# Fitting an antibody Fv to a VOC family protein

How can antibody loops grip a surface where charged, polar and greasy groups lie side by side? This site, on a VOC family protein from Chloroflexota, combined a helix, short strands and loops. A binder had to cover hydrophobic side chains while giving partners to any charges and backbone groups it buried.

Target sequence: MHTGMLWFDNDPRTTLNVKIQKAMDYYSKKFGRTPDICLVHPSMLDNGKRQVELGNLTIRPYRPVMPGHFWIGVEDQN

Starting Fv: VH: QVKLVESGGGVVQPGRSLRLSCEASGFTVSSYQMHWVRQAPGKGLEWVAVILRLEGDTYYADSVKGRFTISRDNSKNTVFMQMDSLRAEDTAVYYCHRPLPFSLDPFDYWGQGTLVTVSS VL: DIQMTQSPSTLSASVGDRVTITCRASQFTHDFFAWYQQKPGKAPKLLIYKASTLQSGVPSRFSGSGSETHFTLTISSLQPDDVATYYCQESGLNQLTFGQGTKVEIK

This is the structural model for those sequences.
Amino acid sequence: MHTGMLWFDNDPRTTLNVKIQKAMDYYSKKFGRTPDICLVHPSMLDNGKRQVELGNLTIRPYRPVMPGHFWIGVEDQN
Amino acid sequence: QVKLVESGGGVVQPGRSLRLSCEASGFTVSSYQMHWVRQAPGKGLEWVAVILRLEGDTYYADSVKGRFTISRDNSKNTVFMQMDSLRAEDTAVYYCHRPLPFSLDPFDYWGQGTLVTVSS
Amino acid sequence: DIQMTQSPSTLSASVGDRVTITCRASQFTHDFFAWYQQKPGKAPKLLIYKASTLQSGVPSRFSGSGSETHFTLTISSLQPDDVATYYCQESGLNQLTFGQGTKVEIK
């Protein structure tokens, strides 16, 4: 079951790590759950990386999510 | 219940190799980040390597890049670390570690560690 | 990459004293900040996760606080069983980072 939200953050003063941490915090407060997946435009990830993780959050490229946007949610099917 | 058991430590000369194993039970290793963390005698904790969930991309501390390789065998539910070109500064207790998954299960796990001594 | 500066390196206090250990992160960290206790010959034990959440089975005299780049671990009344080395820890992108440790001793 997927519960997700779209989060926007293009602040040039913060790193990707900080942006994702803020999105996770907001998601957790809103839905009462810790997210486990974050989809971002491929341009937001370093070349050559297929997968990025922050703790147990998986960050994956997903072309339909526009640059500066984060689709964050839960992919747990149990 | 979750359990991590390390093995493969020992005494070796500089320039030699060792392979560490971490056998896991109570969970599927490919569903979690699995890490190696080491601690030199009398020193602090130092992160060494990670193998990511599912597809299993790997990342390393700068101090071991090019010499150490973390891997796993999902059929054996086991994580490995091949340690090549060992140096005296690699002498440490090596812990297998499953960090907090930030899910409904708020527990992390450590093995008891395996000692690697690199000396002439 | 994130750097963790932990202070003090060594702390000596009397039983019953309030003890505070600080950790400064070089970058924002929030839900991925933890405190560990380690006794000689043992694996580290998680005390606090998400900066302020007490792990199950940890005595209530331990507490964590802080956000962004400044975090503290407090022991409200030091006990002999609290003699150990304490580490702050942050989970970064594809890695973990530990502070250098604080050794807590009884006078």

Binder residues carry H: for the heavy chain or L: for the light chain, numbered sequentially along each; target residues have no prefix. Every structure and outcome here reflects a computer prediction of the interface, with nothing measured in a laboratory. Each variant was built on, and compared with, the best design so far, called the working design.

## H:Leu52His + L:His30Tyr

H:Leu52, in CDR-H2, rested against Gln51 and Glu53. L:His30, in CDR-L1, hydrogen-bonded to Asp25 and, through its backbone, to Gln21. Once both mutations were introduced, the Fv became a weaker predicted binder. It could not be placed reliably on the target. A polar ring replacing leucine or a bulkier ring beside the helix could have been responsible.

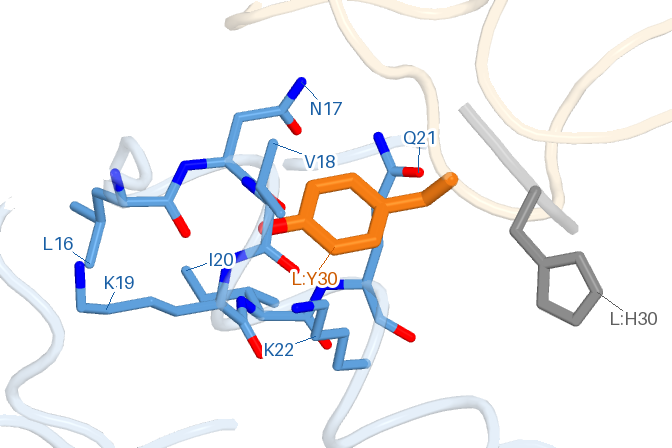
L:His30Tyr near Asn17, Val18, Gln21 and Lys22, overlaid on the earlier pose, with the old side chain gray, the new one orange and the target blue. Throughout, dashed lines are the polar contacts of just the one model drawn; the text follows the consensus of the predictions, so the two can differ.

## H:Leu52Tyr + H:Asp57Glu

Near H:Leu52, H:Asp57 formed a salt bridge with Arg50 and a hydrogen bond to the Gln51 backbone. With this pair in place, the Fv was expected to bind worse. Its position on the target was uncertain. Glutamate kept the charge but added a carbon, so either enlarged side chain might have disturbed the fit.

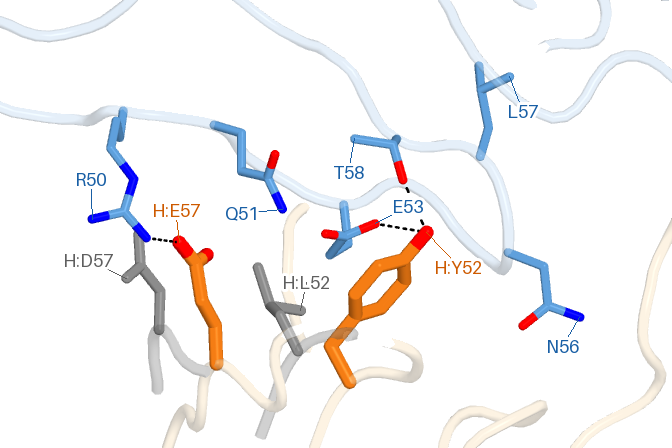
H:Leu52Tyr + H:Asp57Glu near Arg50, Gln51 and Glu53.

## H:Leu52Tyr

This variant changed only the leucine lying against Gln51 and Glu53. Introduced alone, tyrosine was a setback for predicted binding. Again no dependable pose emerged, suggesting too little room for a ring. This mutation could have accounted for the previous result without any harm from H:Asp57Glu.

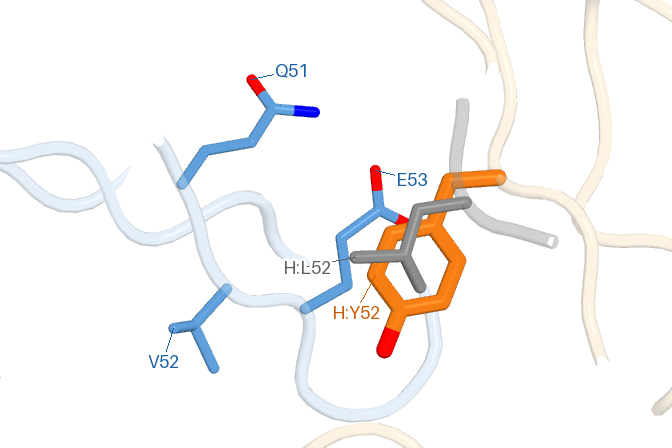
H:Leu52Tyr beside Gln51, Val52 and Glu53.

## H:Tyr32His + L:Leu93Tyr

H:Tyr32 had no consistent target contact, while L:Leu93, in CDR-L3, nestled against Asn17, Val52 and Leu54. Once these mutations were made, predicted binding was neither tighter nor weaker, and the starting Fv remained the working design.

L:Tyr93 kept those neighbors and added a hydrogen bond to Asn17; H:His32 stayed unengaged. The pose shifted, bringing CDR-L1 contacts to Asn17 but costing CDR-H2 contacts with Lys49 and Gln51. Gains and losses may have cancelled.

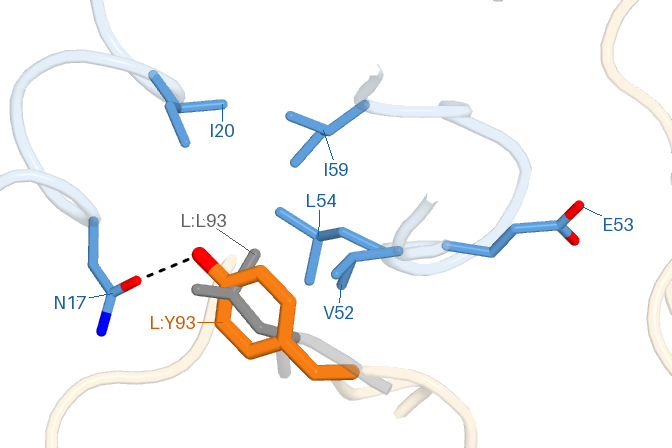
L:Leu93Tyr among Asn17, Val52 and Leu54.

## H:Glu55Asp + H:Ser103Gly

H:Glu55 grazed Arg50 and Gln51, and H:Ser103, in CDR-H3, made no lasting contact. With both replaced, the modelled Fv plausibly bound worse. No trustworthy pose was found. The shorter acid may have reached Arg50 less well, or glycine may have loosened CDR-H3.

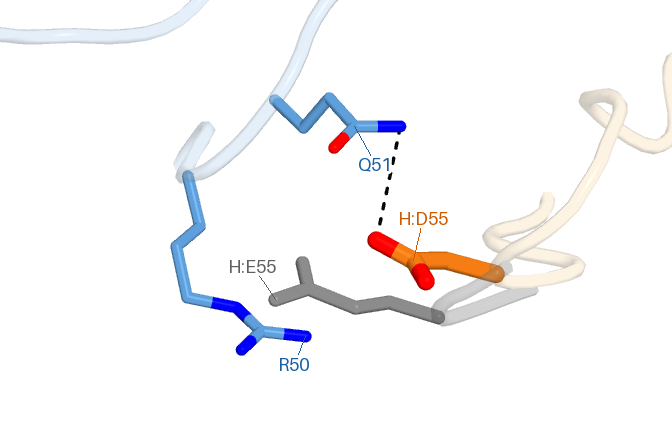
H:Glu55Asp near Arg50 and Gln51.

## H:Ser103Pro + H:Leu104Glu

Neither of these adjacent CDR-H3 residues touched the target consistently. Introduced together, the mutations were an improvement for predicted binding, and both entered the working design.

H:Pro103 only brushed Asn56, and H:Glu104 had no stable partner, so contacts hardly explained the gain. Proline might have stiffened the loop, or glutamate might have suited an exposed position better than leucine.

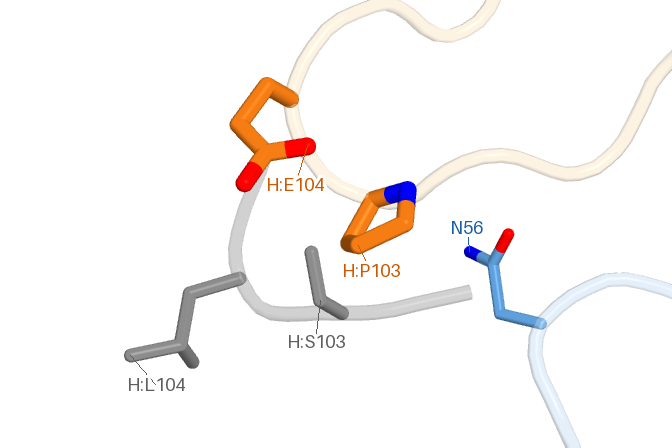
H:Ser103Pro + H:Leu104Glu near Asn56.

## H:Arg53Tyr + L:Phe32Leu

H:Arg53 formed a salt bridge with Glu53 and hydrogen bonds to Thr58 and the Asn56 backbone. L:Phe32 covered Gln21, Met24 and Leu54. Once both were replaced, the Fv became a much weaker predicted binder. It had no well-defined pose. Tyrosine could not supply arginine's charge, and leucine offered less surface than phenylalanine; either loss could have mattered.

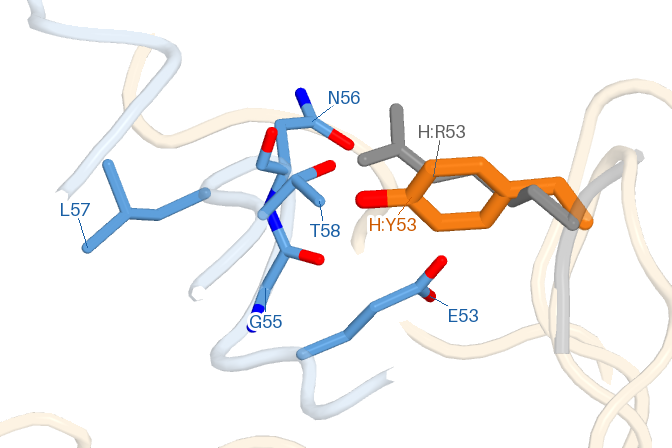
H:Arg53Tyr near Glu53, Asn56 and Thr58, overlaid on the earlier pose.

## L:Ser91Asp

L:Ser91 lay in light contact with Asn17, Gln21 and Leu54. With aspartate there, the Fv was expected to bind far worse. The prediction settled on no reliable arrangement. A carboxylate is costly to strip of water, and none of those neighbors offered a positive charge in compensation, which probably explained the loss.

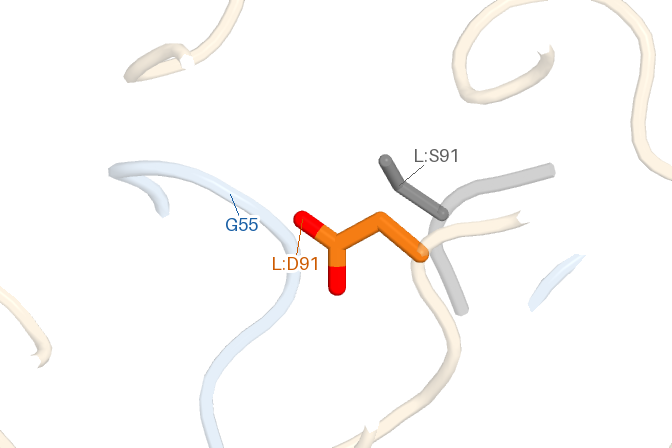
L:Ser91Asp with the target's Gly55.

## H:Gln33Arg + L:Gln27Asn

H:Gln33, in CDR-H1, lay against Glu53 and hydrogen-bonded to it, while L:Gln27 touched Val18. Introduced into the working design, the pair was a large setback for predicted binding. The docking was uncertain. Arginine might seem a natural partner for Glu53, but H:Arg53 already filled that role, and another could have crowded it. Shortening L:Gln27 may also have contributed.

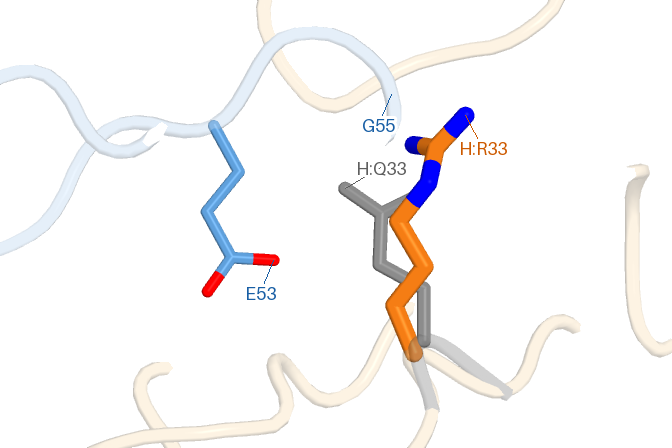
H:Gln33Arg near Glu53 and Gly55, overlaid on the earlier pose.

## L:Thr29Val

L:Thr29, in CDR-L1, hydrogen-bonded to Gln21 on the helix. Once valine was introduced, the Fv became a much tighter predicted binder, and this variant became the working design.

Valine, which resembles threonine with a methyl in place of the hydroxyl, only skimmed Val18. Elsewhere, H:Gln33 met Gly55, and the backbones of H:Arg53 and H:Gly56 gained hydrogen bonds to Glu53 and Gln51, respectively. Some contacts lapsed, including L:Phe32 with Met24. Removing the hydroxyl may have let the whole Fv seat better.

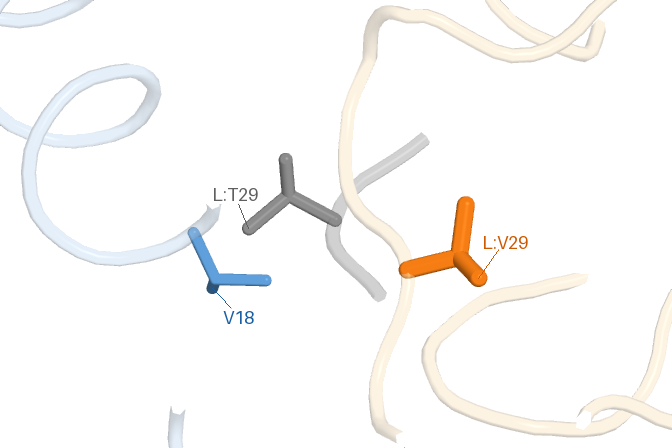
L:Thr29Val near Val18, with the earlier binder overlaid on the new pose.

## H:Glu104Ile + L:Phe32Trp

By now H:Glu104 hydrogen-bonded to Thr34, and L:Phe32 lay over Gln21, Leu54 and Gly55. With both mutations in place, the modelled Fv plausibly bound worse.

H:Ile104 touched Asn56 instead of Thr34. L:Trp32 kept the old contacts and reached Met24, while L:Lys50 gained a salt bridge with Asp25. These additions did not pay, perhaps because the Thr34 bond was lost or the larger ring strained the fit.

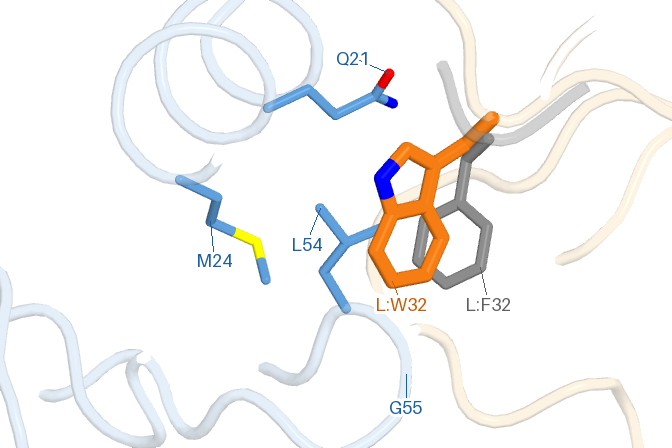
L:Phe32Trp among Gln21, Met24, Leu54 and Gly55.

## H:Pro101Asn

H:Pro101, in CDR-H3, sat against Asn56 and shared a backbone-to-backbone hydrogen bond with it. Introduced here, asparagine was a major setback for predicted binding.

It still touched and hydrogen-bonded to Asn56, but the backbone pairing was gone. H:Gln33 also lost Gly55, and H:Gly56 lost Gln51, although CDR-H3 picked up other contacts. Proline's rigid ring had probably held the loop in a shape that supported the wider interface.

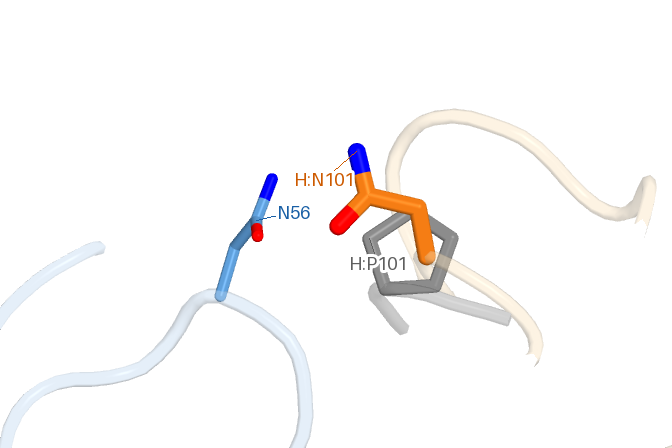
H:Pro101Asn beside Asn56.

## H:Leu52Ile + H:Phe102Tyr

H:Leu52 still contacted Gln51 and Glu53, while H:Phe102 fitted among Met24, Thr34, Asn56 and Leu57. Once these conservative mutations were made, the Fv became a far weaker predicted binder.

H:Ile52 retained only Glu53, H:Tyr102 retained only Asn56, and CDR-H2 lost backbone hydrogen bonds to Gln51. Isoleucine's branching near the backbone may have disturbed that loop, or tyrosine's hydroxyl may have kept the ring out of a partly hydrophobic niche.

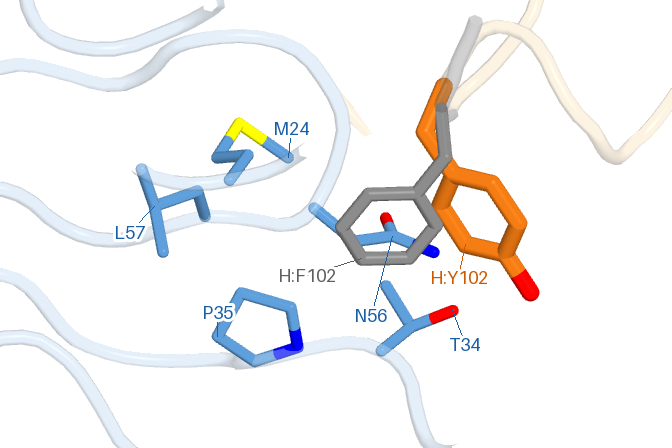
H:Phe102Tyr near Met24, Thr34, Asn56 and Leu57.

## H:Leu54Ile + H:Leu100Arg

H:Leu54, in CDR-H2, had no regular target contact, and H:Leu100, in CDR-H3, just grazed Gly55. With this pair in place, the Fv was expected to bind better, and both mutations were carried forward.

Neither new side chain engaged the target consistently, so contacts left the gain unexplained. An effect on loop shape was possible, but neither mutation could be credited alone.

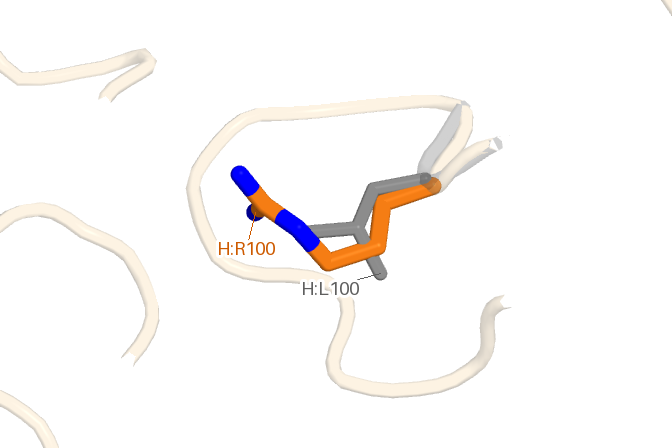
H:Leu100Arg, with no target residue close enough to be drawn.

## H:Leu52Asn

This variant gave the leucine against Gln51 and Glu53 a polar replacement of similar size. Introduced into the working design, asparagine set predicted binding back.

It touched only Glu53. H:Gln33 lost its hydrogen bond to Glu53, and the backbones of H:Arg53 and H:Asp57 lost theirs to Gln51. Taken with the other replacements here, this suggested that leucine's particular nonpolar shape supported the surrounding polar network.

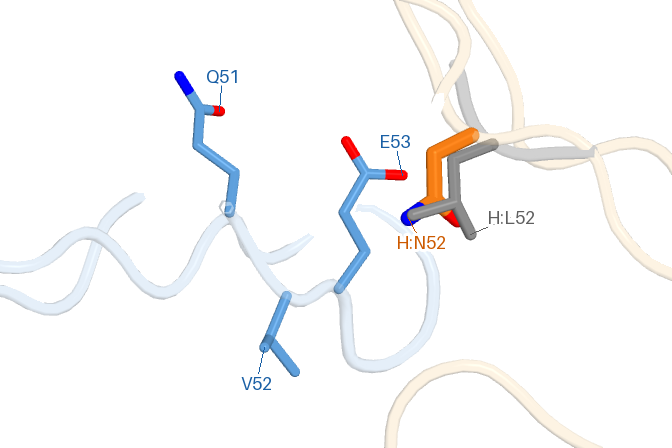
H:Leu52Asn beside Gln51, Val52 and Glu53.

## H:Phe102Gln + L:Gly92Tyr

H:Phe102 occupied its niche by Met24 and Leu57, while L:Gly92 lightly touched Asn17, Glu53 and Leu54. Once both were mutated, the Fv became a much weaker predicted binder. No convincing pose remained. Glutamine removed an aromatic surface and tyrosine added bulk where there had been no side chain; either could have been damaging.

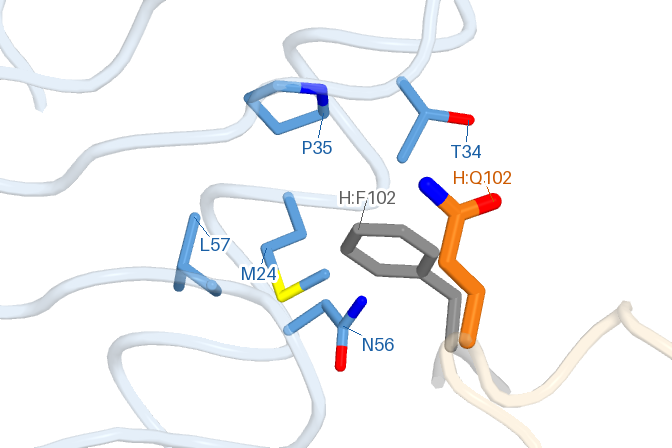
H:Phe102Gln near Met24, Thr34, Asn56 and Leu57, overlaid on the earlier pose.

## L:Phe28Gln + L:Gly92Ile

L:Phe28, which began against Val18 and Lys22, now rested on Arg13 and Thr14. L:Gly92 lay close to Asn17, Glu53 and Leu54. With both replaced, the modelled Fv plausibly bound far worse. Its placement was unreliable. Loss of the aromatic ring, crowding at L:92, or both may have been responsible.

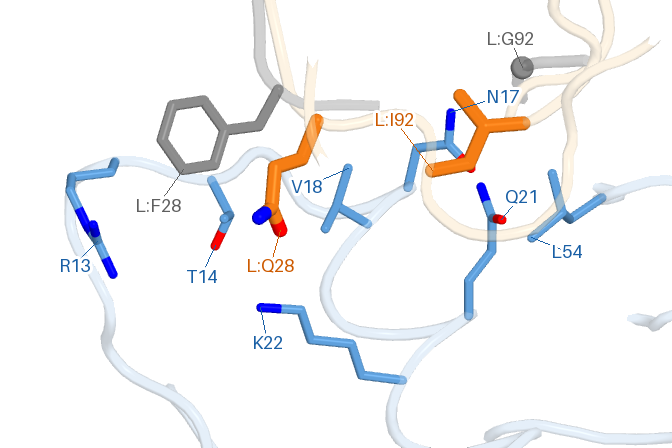
L:Phe28Gln + L:Gly92Ile near Arg13, Thr14, Asn17 and Leu54, overlaid on the earlier pose.

## L:Val29Ile + L:Gly92Ile

L:Val29 skimmed Val18, and L:Gly92 made its slight contacts between helix and strand. Introduced together, the isoleucines were a severe setback for predicted binding. The pose was again unresolved. Every variant replacing L:Gly92 had fared badly, suggesting a need for glycine's small size or backbone flexibility, though each carried a second mutation.

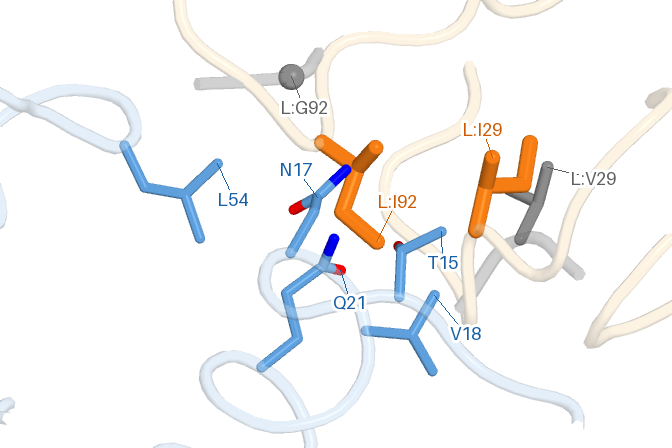
L:Val29Ile + L:Gly92Ile near Asn17, Val18, Gln21 and Leu54, overlaid on the earlier pose.

## The resulting design

The best design combined H:Leu54Ile + H:Leu100Arg + H:Ser103Pro + H:Leu104Glu + L:Thr29Val. It was predicted to bind far better than the starting Fv, with a confidently modelled interface.

Final Fv: VH: QVKLVESGGGVVQPGRSLRLSCEASGFTVSSYQMHWVRQAPGKGLEWVAVILRIEGDTYYADSVKGRFTISRDNSKNTVFMQMDSLRAEDTAVYYCHRPRPFPEDPFDYWGQGTLVTVSS VL: DIQMTQSPSTLSASVGDRVTITCRASQFVHDFFAWYQQKPGKAPKLLIYKASTLQSGVPSRFSGSGSETHFTLTISSLQPDDVATYYCQESGLNQLTFGQGTKVEIK

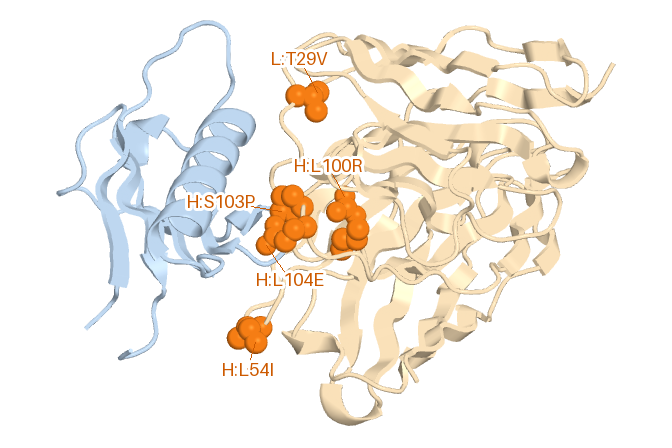
The whole final complex, with the target pale blue, the binder pale orange and side chains that differ from the start as orange spheres.

## What this target wants from a binder

The predictions favored a polar network along the target's Arg50 to Thr58 stretch. H:Arg53 and H:Gln33 met Glu53, H:Asp57 paired with Arg50, and H:Tyr59 and L:Asn94 hydrogen-bonded to the target backbone. Leucine was preferred at H:52, and rigid proline at H:101, against Asn56.

Around that network, the favored design placed hydrophobic side chains: H:Phe102 by Met24 and Leu57, L:Phe32 over Gln21 and Leu54, L:Leu93 by Leu16 and Val52, and L:Phe28 on Arg13 and Thr14. Near the helix, nonpolar valine at L:29 gave the clearest single gain. The other gains came in pairs, at loop positions with little direct contact.

The predictions argued against an aromatic or polar replacement at H:52, a negative charge at L:91 and asparagine at H:101. Less certainly, because the mutations came in pairs, they discouraged bulk at L:92 and replacing H:Gln33, H:Arg53 or the contacting phenylalanines. Overall, they favored preserving the closely fitted core and adjusting the residues beside it.